# Mutating a minibinder against a VapC family toxin

The target is a type II toxin-antitoxin system VapC family toxin from Saccharibacillus brassicae.

Target sequence: MGRNFIFGRSGILIRPYQKDAGGVGLNYLFDTNAAIELSKVYKEPYENEVQSLFGKLLVQGSLVFYSVITQAEFLSGKSKVNNIDFVNYFELEEAEEFLSVTPIIAKTAGNLRDKLSTMDQPIKIKMPDALILATAITHDLVLVTADADFRFSKILGVETFIFKPAAGIEGI

Starting minibinder: DARDRFRLRILLILIARRSEVIERRGLDPEEFFRREANDDDDDDDDDDDDDGDARRDRRLLESADIFEIAADRLRSRLERRRR

Predicted structure:
Amino acid sequence: MGRNFIFGRSGILIRPYQKDAGGVGLNYLFDTNAAIELSKVYKEPYENEVQSLFGKLLVQGSLVFYSVITQAEFLSGKSKVNNIDFVNYFELEEAEEFLSVTPIIAKTAGNLRDKLSTMDQPIKIKMPDALILATAITHDLVLVTADADFRFSKILGVETFIFKPAAGIEGI
Amino acid sequence: DARDRFRLRILLILIARRSEVIERRGLDPEEFFRREANDDDDDDDDDDDDDGDARRDRRLLESADIFEIAADRLRSRLERRRR
């Protein structure tokens, strides 16, 4: 039953089996805010939305990926403080789940950013966000993000999981 | 293997955190679910105001099933690779 997952190949892991291969779940791209949220394993409240998703994905055999941009952003931020397990993880040099920014991804990010900025109701996104979104498009991944502005990603053909950060005493 | 060790480590932290929260709130999982499963009329729908805490406690007590299942699968996979 649980033996149908795929180990990484040559540093690129796009999909286990085939798209729509029956019983095969979707794979996920955690953006930087999702990685930060996952990393709050010592903070209140217990079990935030991303941690719950993480557990469910592991049980169903779905793969979780990150962009190398998320490696950089996590390691440059405050979330690494007192978080040695996540520091050691995001410092890995040869982990299959850390997706490189390829020329195709860079081109896609530039084109989508330009397209969004020239719409009748322009949407401006930062280049790191555009690169992460382009990574999700290129690898056919569900984007996990706290940024509600990514609701437009459905127009771009990207499935999203939008969560609310559990730091979560927000507005209180 | 590094990915699987990381994932397992995170799950074990979350499982341990659940135990700490349960102890801090004075919850007894067996008694809690026995009362919730009983067919007496304790399950009225008056509900969500008071039951906000009860729903949180139910979610807390139920959440470990996912993390524990995932951890068991990873642990078995890692042990198989050592042999």

All structures and binding outcomes here are computed predictions, and none has been measured.

Trial 1. R17N replaces an arginine on binder helix 1 that hydrogen-bonds to the target backbone at Val41 and Lys43, rests against Tyr42 and Tyr46, and forms a salt bridge with Glu44. In this binder, the mutation is predicted to reduce binding, so the starting sequence remains the working design. The pose shifts, and Asn17 keeps the bond to target Val41 and meets Pro45, but the binder's salt bridges to Glu44 are lost. Asparagine probably lacks the reach and charge this loop favors.

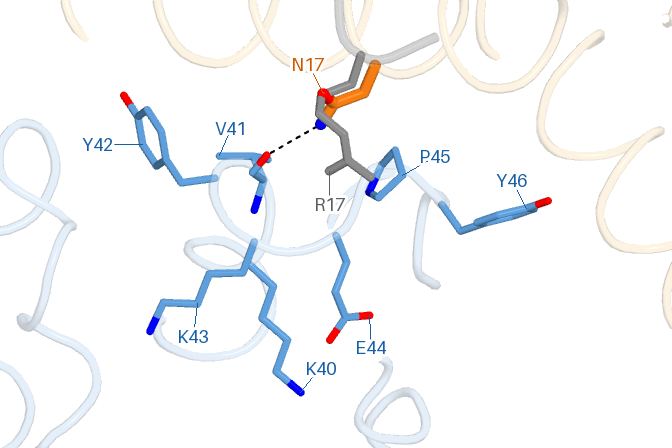
R17N beside target residues Lys40 to Tyr46, with the old side chain gray, the new one orange and the target's residues blue. In every panel, a dashed line is a polar contact in that particular model; a bond that most other predictions lack is treated as absent in the text.

Trial 2. R3K changes a helix 1 arginine that lies against target Glu97. Think of it as a neutral mutation for predicted binding, and the working design stays as it is. Lys3 still touches target Glu97 and adds a salt bridge with Glu96, suggesting that either positive side chain suits this acidic spot.

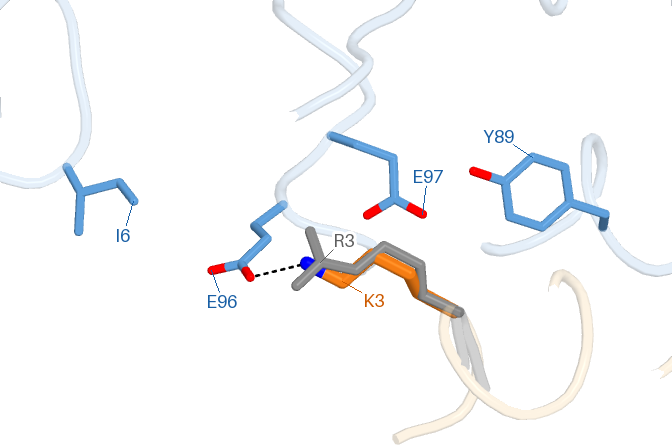
R3K with target Ile6, Tyr89, Glu96 and Glu97.

Trial 3. F67R alters a helix 3 phenylalanine that sits against target Glu47, Gln51 and Gly55. The variant is expected to be far less able to bind the target and is set aside. It cannot be placed reliably, so its contacts are unknown. Glycine leaves an open patch on a helix, and a flat ring plausibly covers target Gly55 better than a flexible, charged chain.

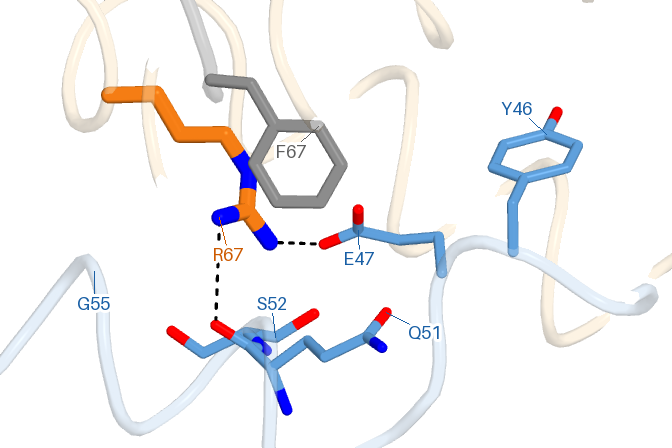
F67R with target Tyr46, Glu47, Gln51, Ser52 and Gly55.

Trial 4. F6D puts aspartate in place of a helix 1 ring nestled among target Asp85, Phe86 and Tyr89. Relative to the working design, it makes the predicted interaction much weaker, and Phe6 stays. No dependable binding arrangement emerges. The likely costs are lost aromatic packing and a negative charge next to target Asp85.

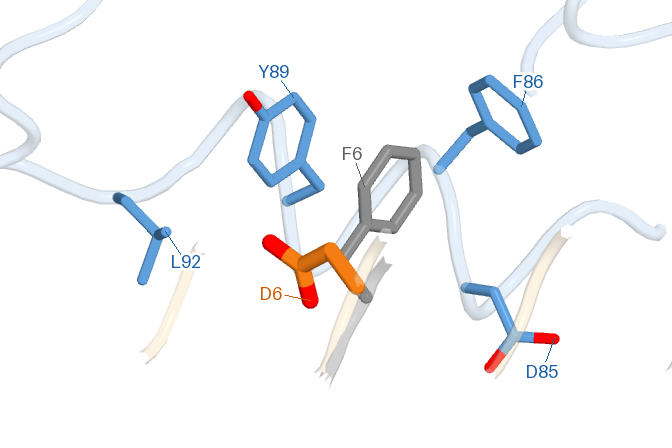
F6D laid onto the earlier design's pose, with target Asp85, Phe86, Tyr89 and Leu92.

Trial 5. R73L replaces a helix 3 arginine that touches target Val59 and hydrogen-bonds to its backbone. In this binder, the mutation boosts predicted binding, and it enters the working design. Leu73 keeps the Val59 contact without the hydrogen bond, and the pose shifts. Binder Phe33 now meets target Ser10, and binder Arg59 pairs with target Glu47. Binder Arg17 trades its bonds to the target backbone at Val41 and Lys43 for Tyr42, while binder Leu14 loses its backbone bond to target Tyr46. Leucine may suit the nonpolar valine better, though the gain could also come from the wider rearrangement.

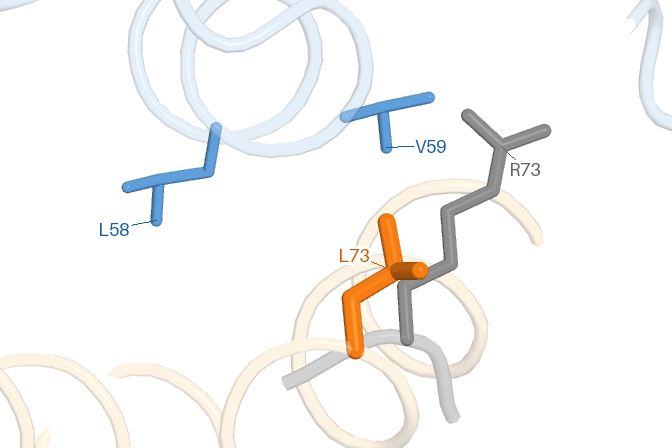
R73L with target Leu58 and Val59.

Trial 6. R17D changes the arginine that now leans on target Tyr42 and bonds to its backbone. Think of it as a large downgrade to modelled binding, so Arg17 is retained. Asp17 touches target Pro45 instead, and the pose moves, drawing binder Arg3 off target Glu97 and rearranging the packing around target Asp85. As with asparagine, a short side chain seems a poor substitute, and the negative charge may also be unwelcome near target Glu44.

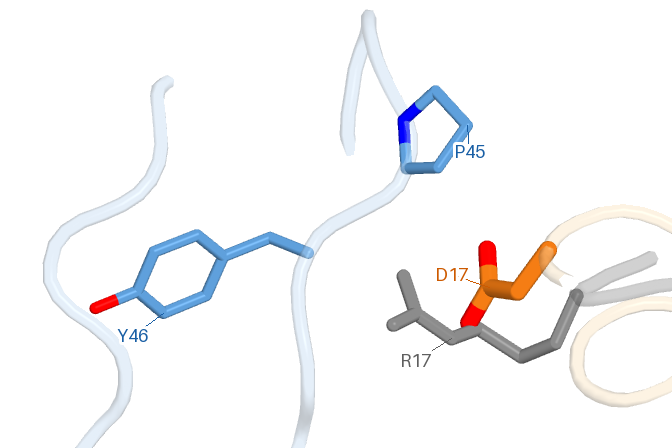
R17D with target Pro45 and Tyr46, the old binder laid onto the new pose.

Trial 7. R18S shortens a helix 1 arginine that only grazes target Gln51. The variant is predicted to leave the binder much less able to bind, and it is dropped. Its position on the target is uncertain, and the faint original contact does not explain so large a loss.

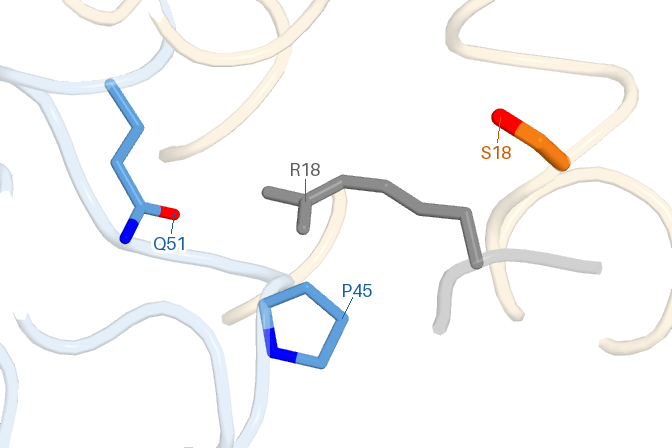
R18S laid onto the earlier design's pose, with target Pro45 and Gln51.

Trial 8. R56L swaps a helix 3 arginine in marginal contact with target Glu47. Relative to the working design, the computed interaction is neither stronger nor weaker, and Arg56 stays. Leu56 settles against target Glu47 and binder Val21 reaches target Pro45, while contacts with target Gly8, Ser10 and Ile12 disappear. These gains and losses may cancel.

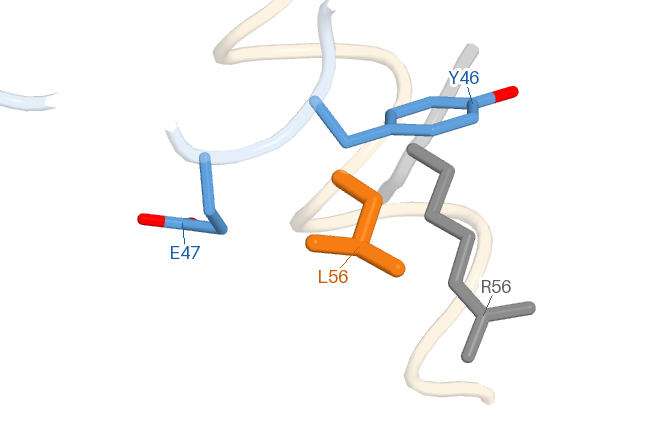
R56L with target Tyr46 and Glu47.

Trial 9. F33L changes a helix 2 phenylalanine resting on target Ser10. In this binder, it is predicted to reduce binding and is not kept. Leu33 finds no lasting contact, and binder Arg59 loses its salt bridge to target Glu47. Leucine may be too short to span the gap.

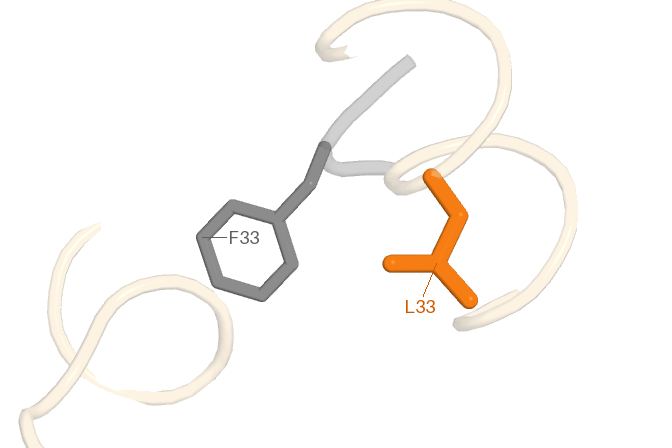
F33L, the old binder laid onto the new pose, with no target residue close enough to draw.

Trial 10. F67N replaces the ring now lying over target Gln51, Ser52 and Gly55. Think of it as a severe downgrade to predicted binding, and Phe67 remains. As with arginine here, no trustworthy pose results. Both a long charged residue and a small polar one fare badly, which suggests a need for a broad nonpolar surface.

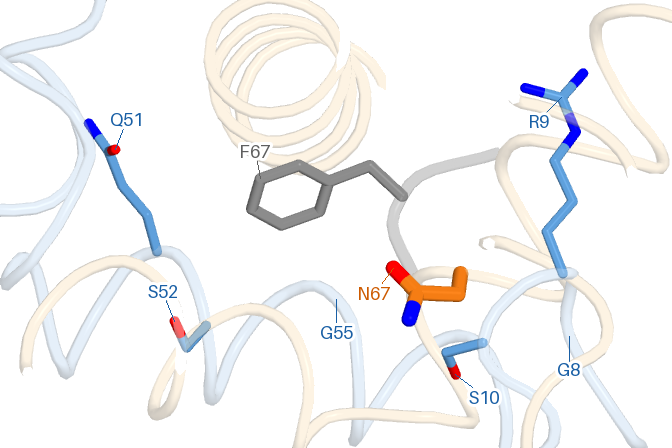
F67N laid onto the earlier design's pose, with target Gly8 to Ser10, Gln51, Ser52 and Gly55.

Trial 11. F6L substitutes leucine for the ring contacting target Asp85, Phe86 and Tyr89. The variant is expected to be far less able to bind and is discarded. Leu6 touches target Tyr89 and Leu92 but misses Asp85 and Phe86. Binder Arg9 and Ile13 also lose their packing against target Asp85 and Tyr42, respectively. Taken with F6D, this implies that the ring's size and shape matter, and that being hydrophobic is not enough.

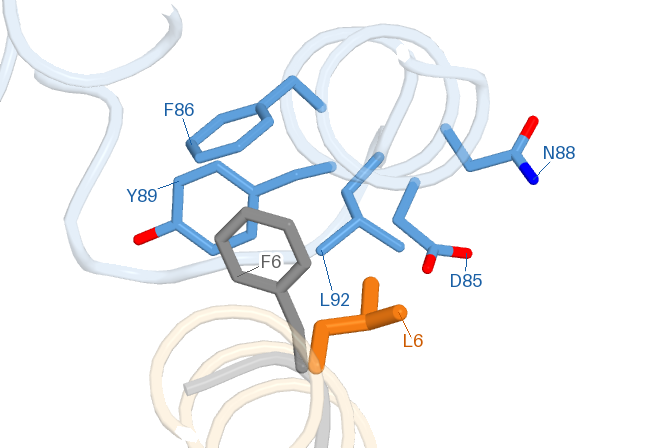
F6L with target Asp85, Phe86, Asn88, Tyr89 and Leu92.

Trial 12. E68I replaces a helix 3 glutamate that forms a salt bridge with the target's Arg9. Relative to the working design, predicted binding is about the same, so Glu68 stays. Ile68 has no consistent partner, while binder Val21 picks up target Pro45. The bridge may be worth little, as is common for charge pairs exposed to water.

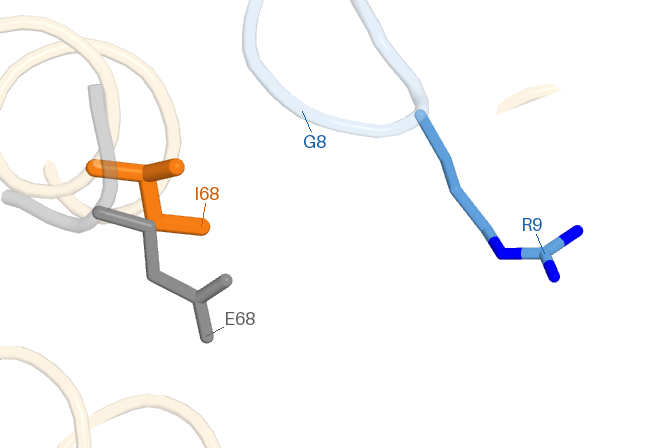
E68I with target Gly8 and Arg9.

Trial 13. R56F puts a ring where arginine brushes target Glu47. In this binder, it sharply reduces modelled binding and is rejected. Phe56 lies against target Tyr46 and binder Arg18 bonds to that tyrosine's backbone, but binder Ala70 leaves target Leu58. Since leucine is tolerated here, lost charge is an unlikely cause. The bulkier ring may instead disturb how helix 3 sits.

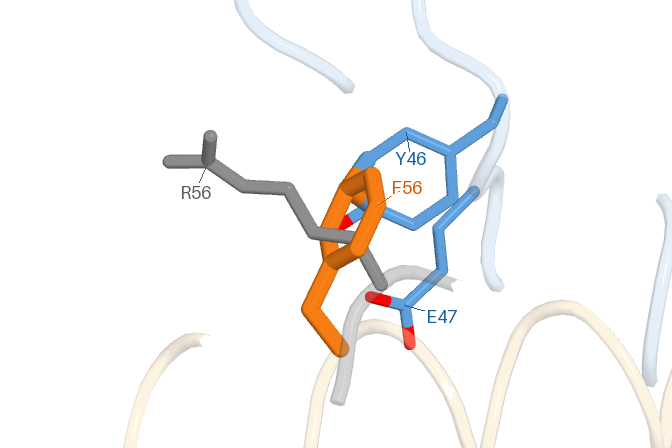
R56F with target Tyr46 and Glu47.

Trial 14. D65L changes a helix 3 aspartate that touches target Gly8 and Arg9 and hydrogen-bonds to the backbone of target Arg9 and Ser10, as well as to the serine's side chain. Think of it as neutral for predicted binding, leaving the working design unchanged. Leu65 only skims target Phe7, and other binder contacts with target Arg9, Ser10 and Ile12 vanish. This stretch of the target apparently contributes less than its hydrogen bonds suggest, which also casts doubt on the simple explanation for F33L.

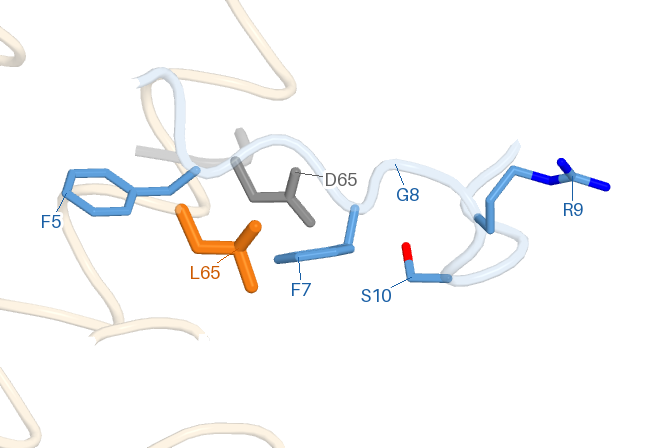
D65L with target Phe5 and Phe7 to Ser10.

Trial 15. R9P replaces the binder's Arg9, which lies against target Asp85 and forms a salt bridge with it. The variant is predicted to be much less able to bind, so the arginine is retained. No reliable pose is found. Proline removes the charge and tends to break helices, and this trial cannot separate the two effects.

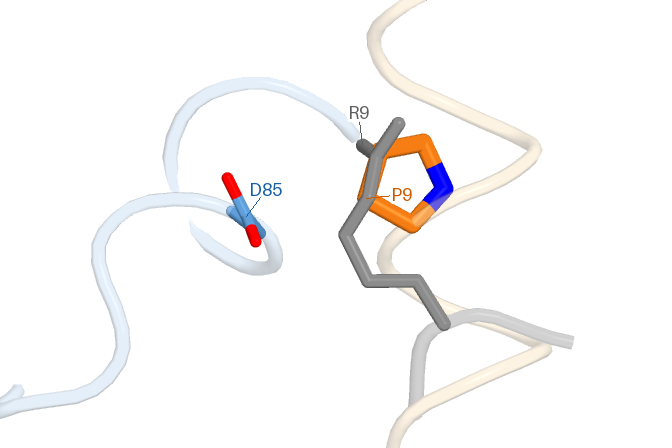
R9P with target Asp85.

Trial 16. S63D changes a helix 3 serine that lightly touches target Ser52. Relative to the working design, it makes the predicted interaction stronger and is carried forward alongside R73L. Asp63 presses against target Ser52 and hydrogen-bonds to it. Binder Val21 and Arg56 gain contacts with target Pro45 and Glu47, respectively, while binder Arg17 leaves target Tyr42 and binder Arg59 loses its salt bridge. The carboxylate probably helps by reaching farther than serine to accept a hydrogen bond.

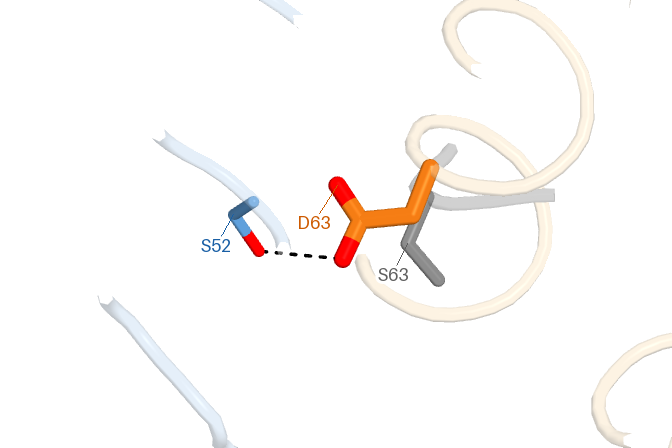
S63D with target Ser52.

Trial 17. I69R replaces a helix 3 isoleucine in contact with target Val59. In this binder, it does not appreciably alter computed binding and is not adopted. Arg69 still touches the valine, though binder Arg56 slips off target Glu47. Arginine's hydrocarbon stem can presumably stand in for isoleucine.

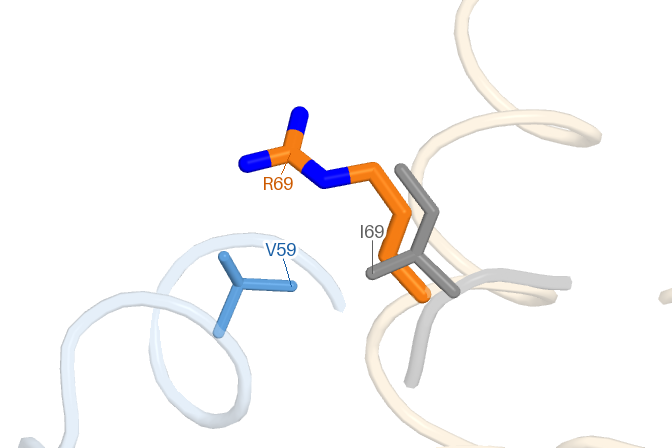
I69R with target Val59.

Trial 18. I13A trims a helix 1 isoleucine lying against target Val41 and Tyr42. Think of it as neutral for predicted binding, and Ile13 stays. Ala13 keeps only target Val41, and binder Arg56 loses target Glu47. Binder Arg17 regains its packing and backbone hydrogen bond with target Tyr42, which may compensate.

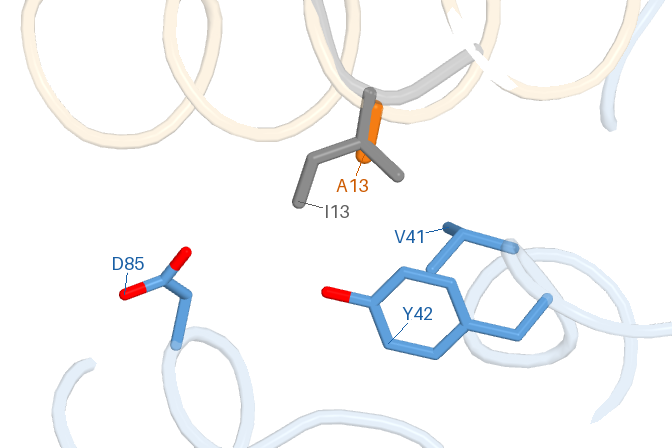
I13A with target Val41, Tyr42 and Asp85.

The best design overall is R73L+S63D. It is predicted to bind far better than the start, with a confidently modelled interface.

Final sequence: DARDRFRLRILLILIARRSEVIERRGLDPEEFFRREANDDDDDDDDDDDDDGDARRDRRLLEDADIFEIAADLLRSRLERRRR

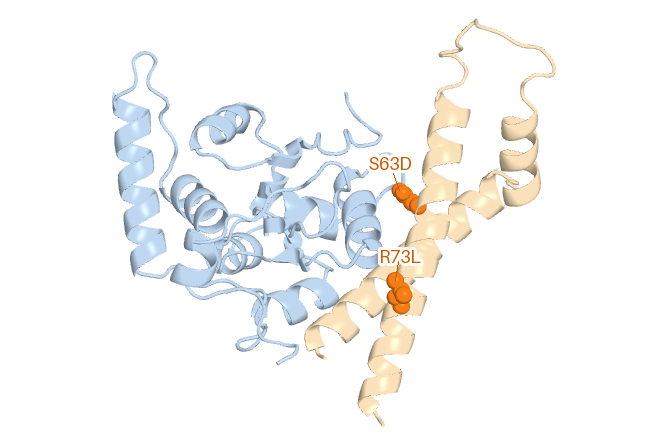
The whole final complex, with the target pale blue, the binder pale orange and the R73L+S63D side chains as orange spheres.

The predictions favor a binder that lays helices 1 and 3 across the target's nonpolar surface. Binder Phe6 and Ile10 cover target Phe86, binder Arg7 and Leu11 cover target Phe54 and Leu58, and binder Ile66, Phe67, Ile69 and Ala70 follow the target helix from Gln51 to Val59. Among the side chains tried, phenylalanine is preferred at binder positions 6 and 67, and less strongly at 33. Arginine is preferred at 9, opposite target Asp85, and at 17 and 18, beside the target loop around Pro45. Aspartate is favored at 63, where it bonds to target Ser52, and leucine at 73, although Leu73 is not among the final model's interface contacts.

Binder positions 3, 13, 65, 68 and 69 tolerate the substitutions tried, and 56 accepts leucine. The predictions argue against removing the favored rings, shortening Arg17 or Arg18, putting proline at 9, or placing phenylalanine at 56.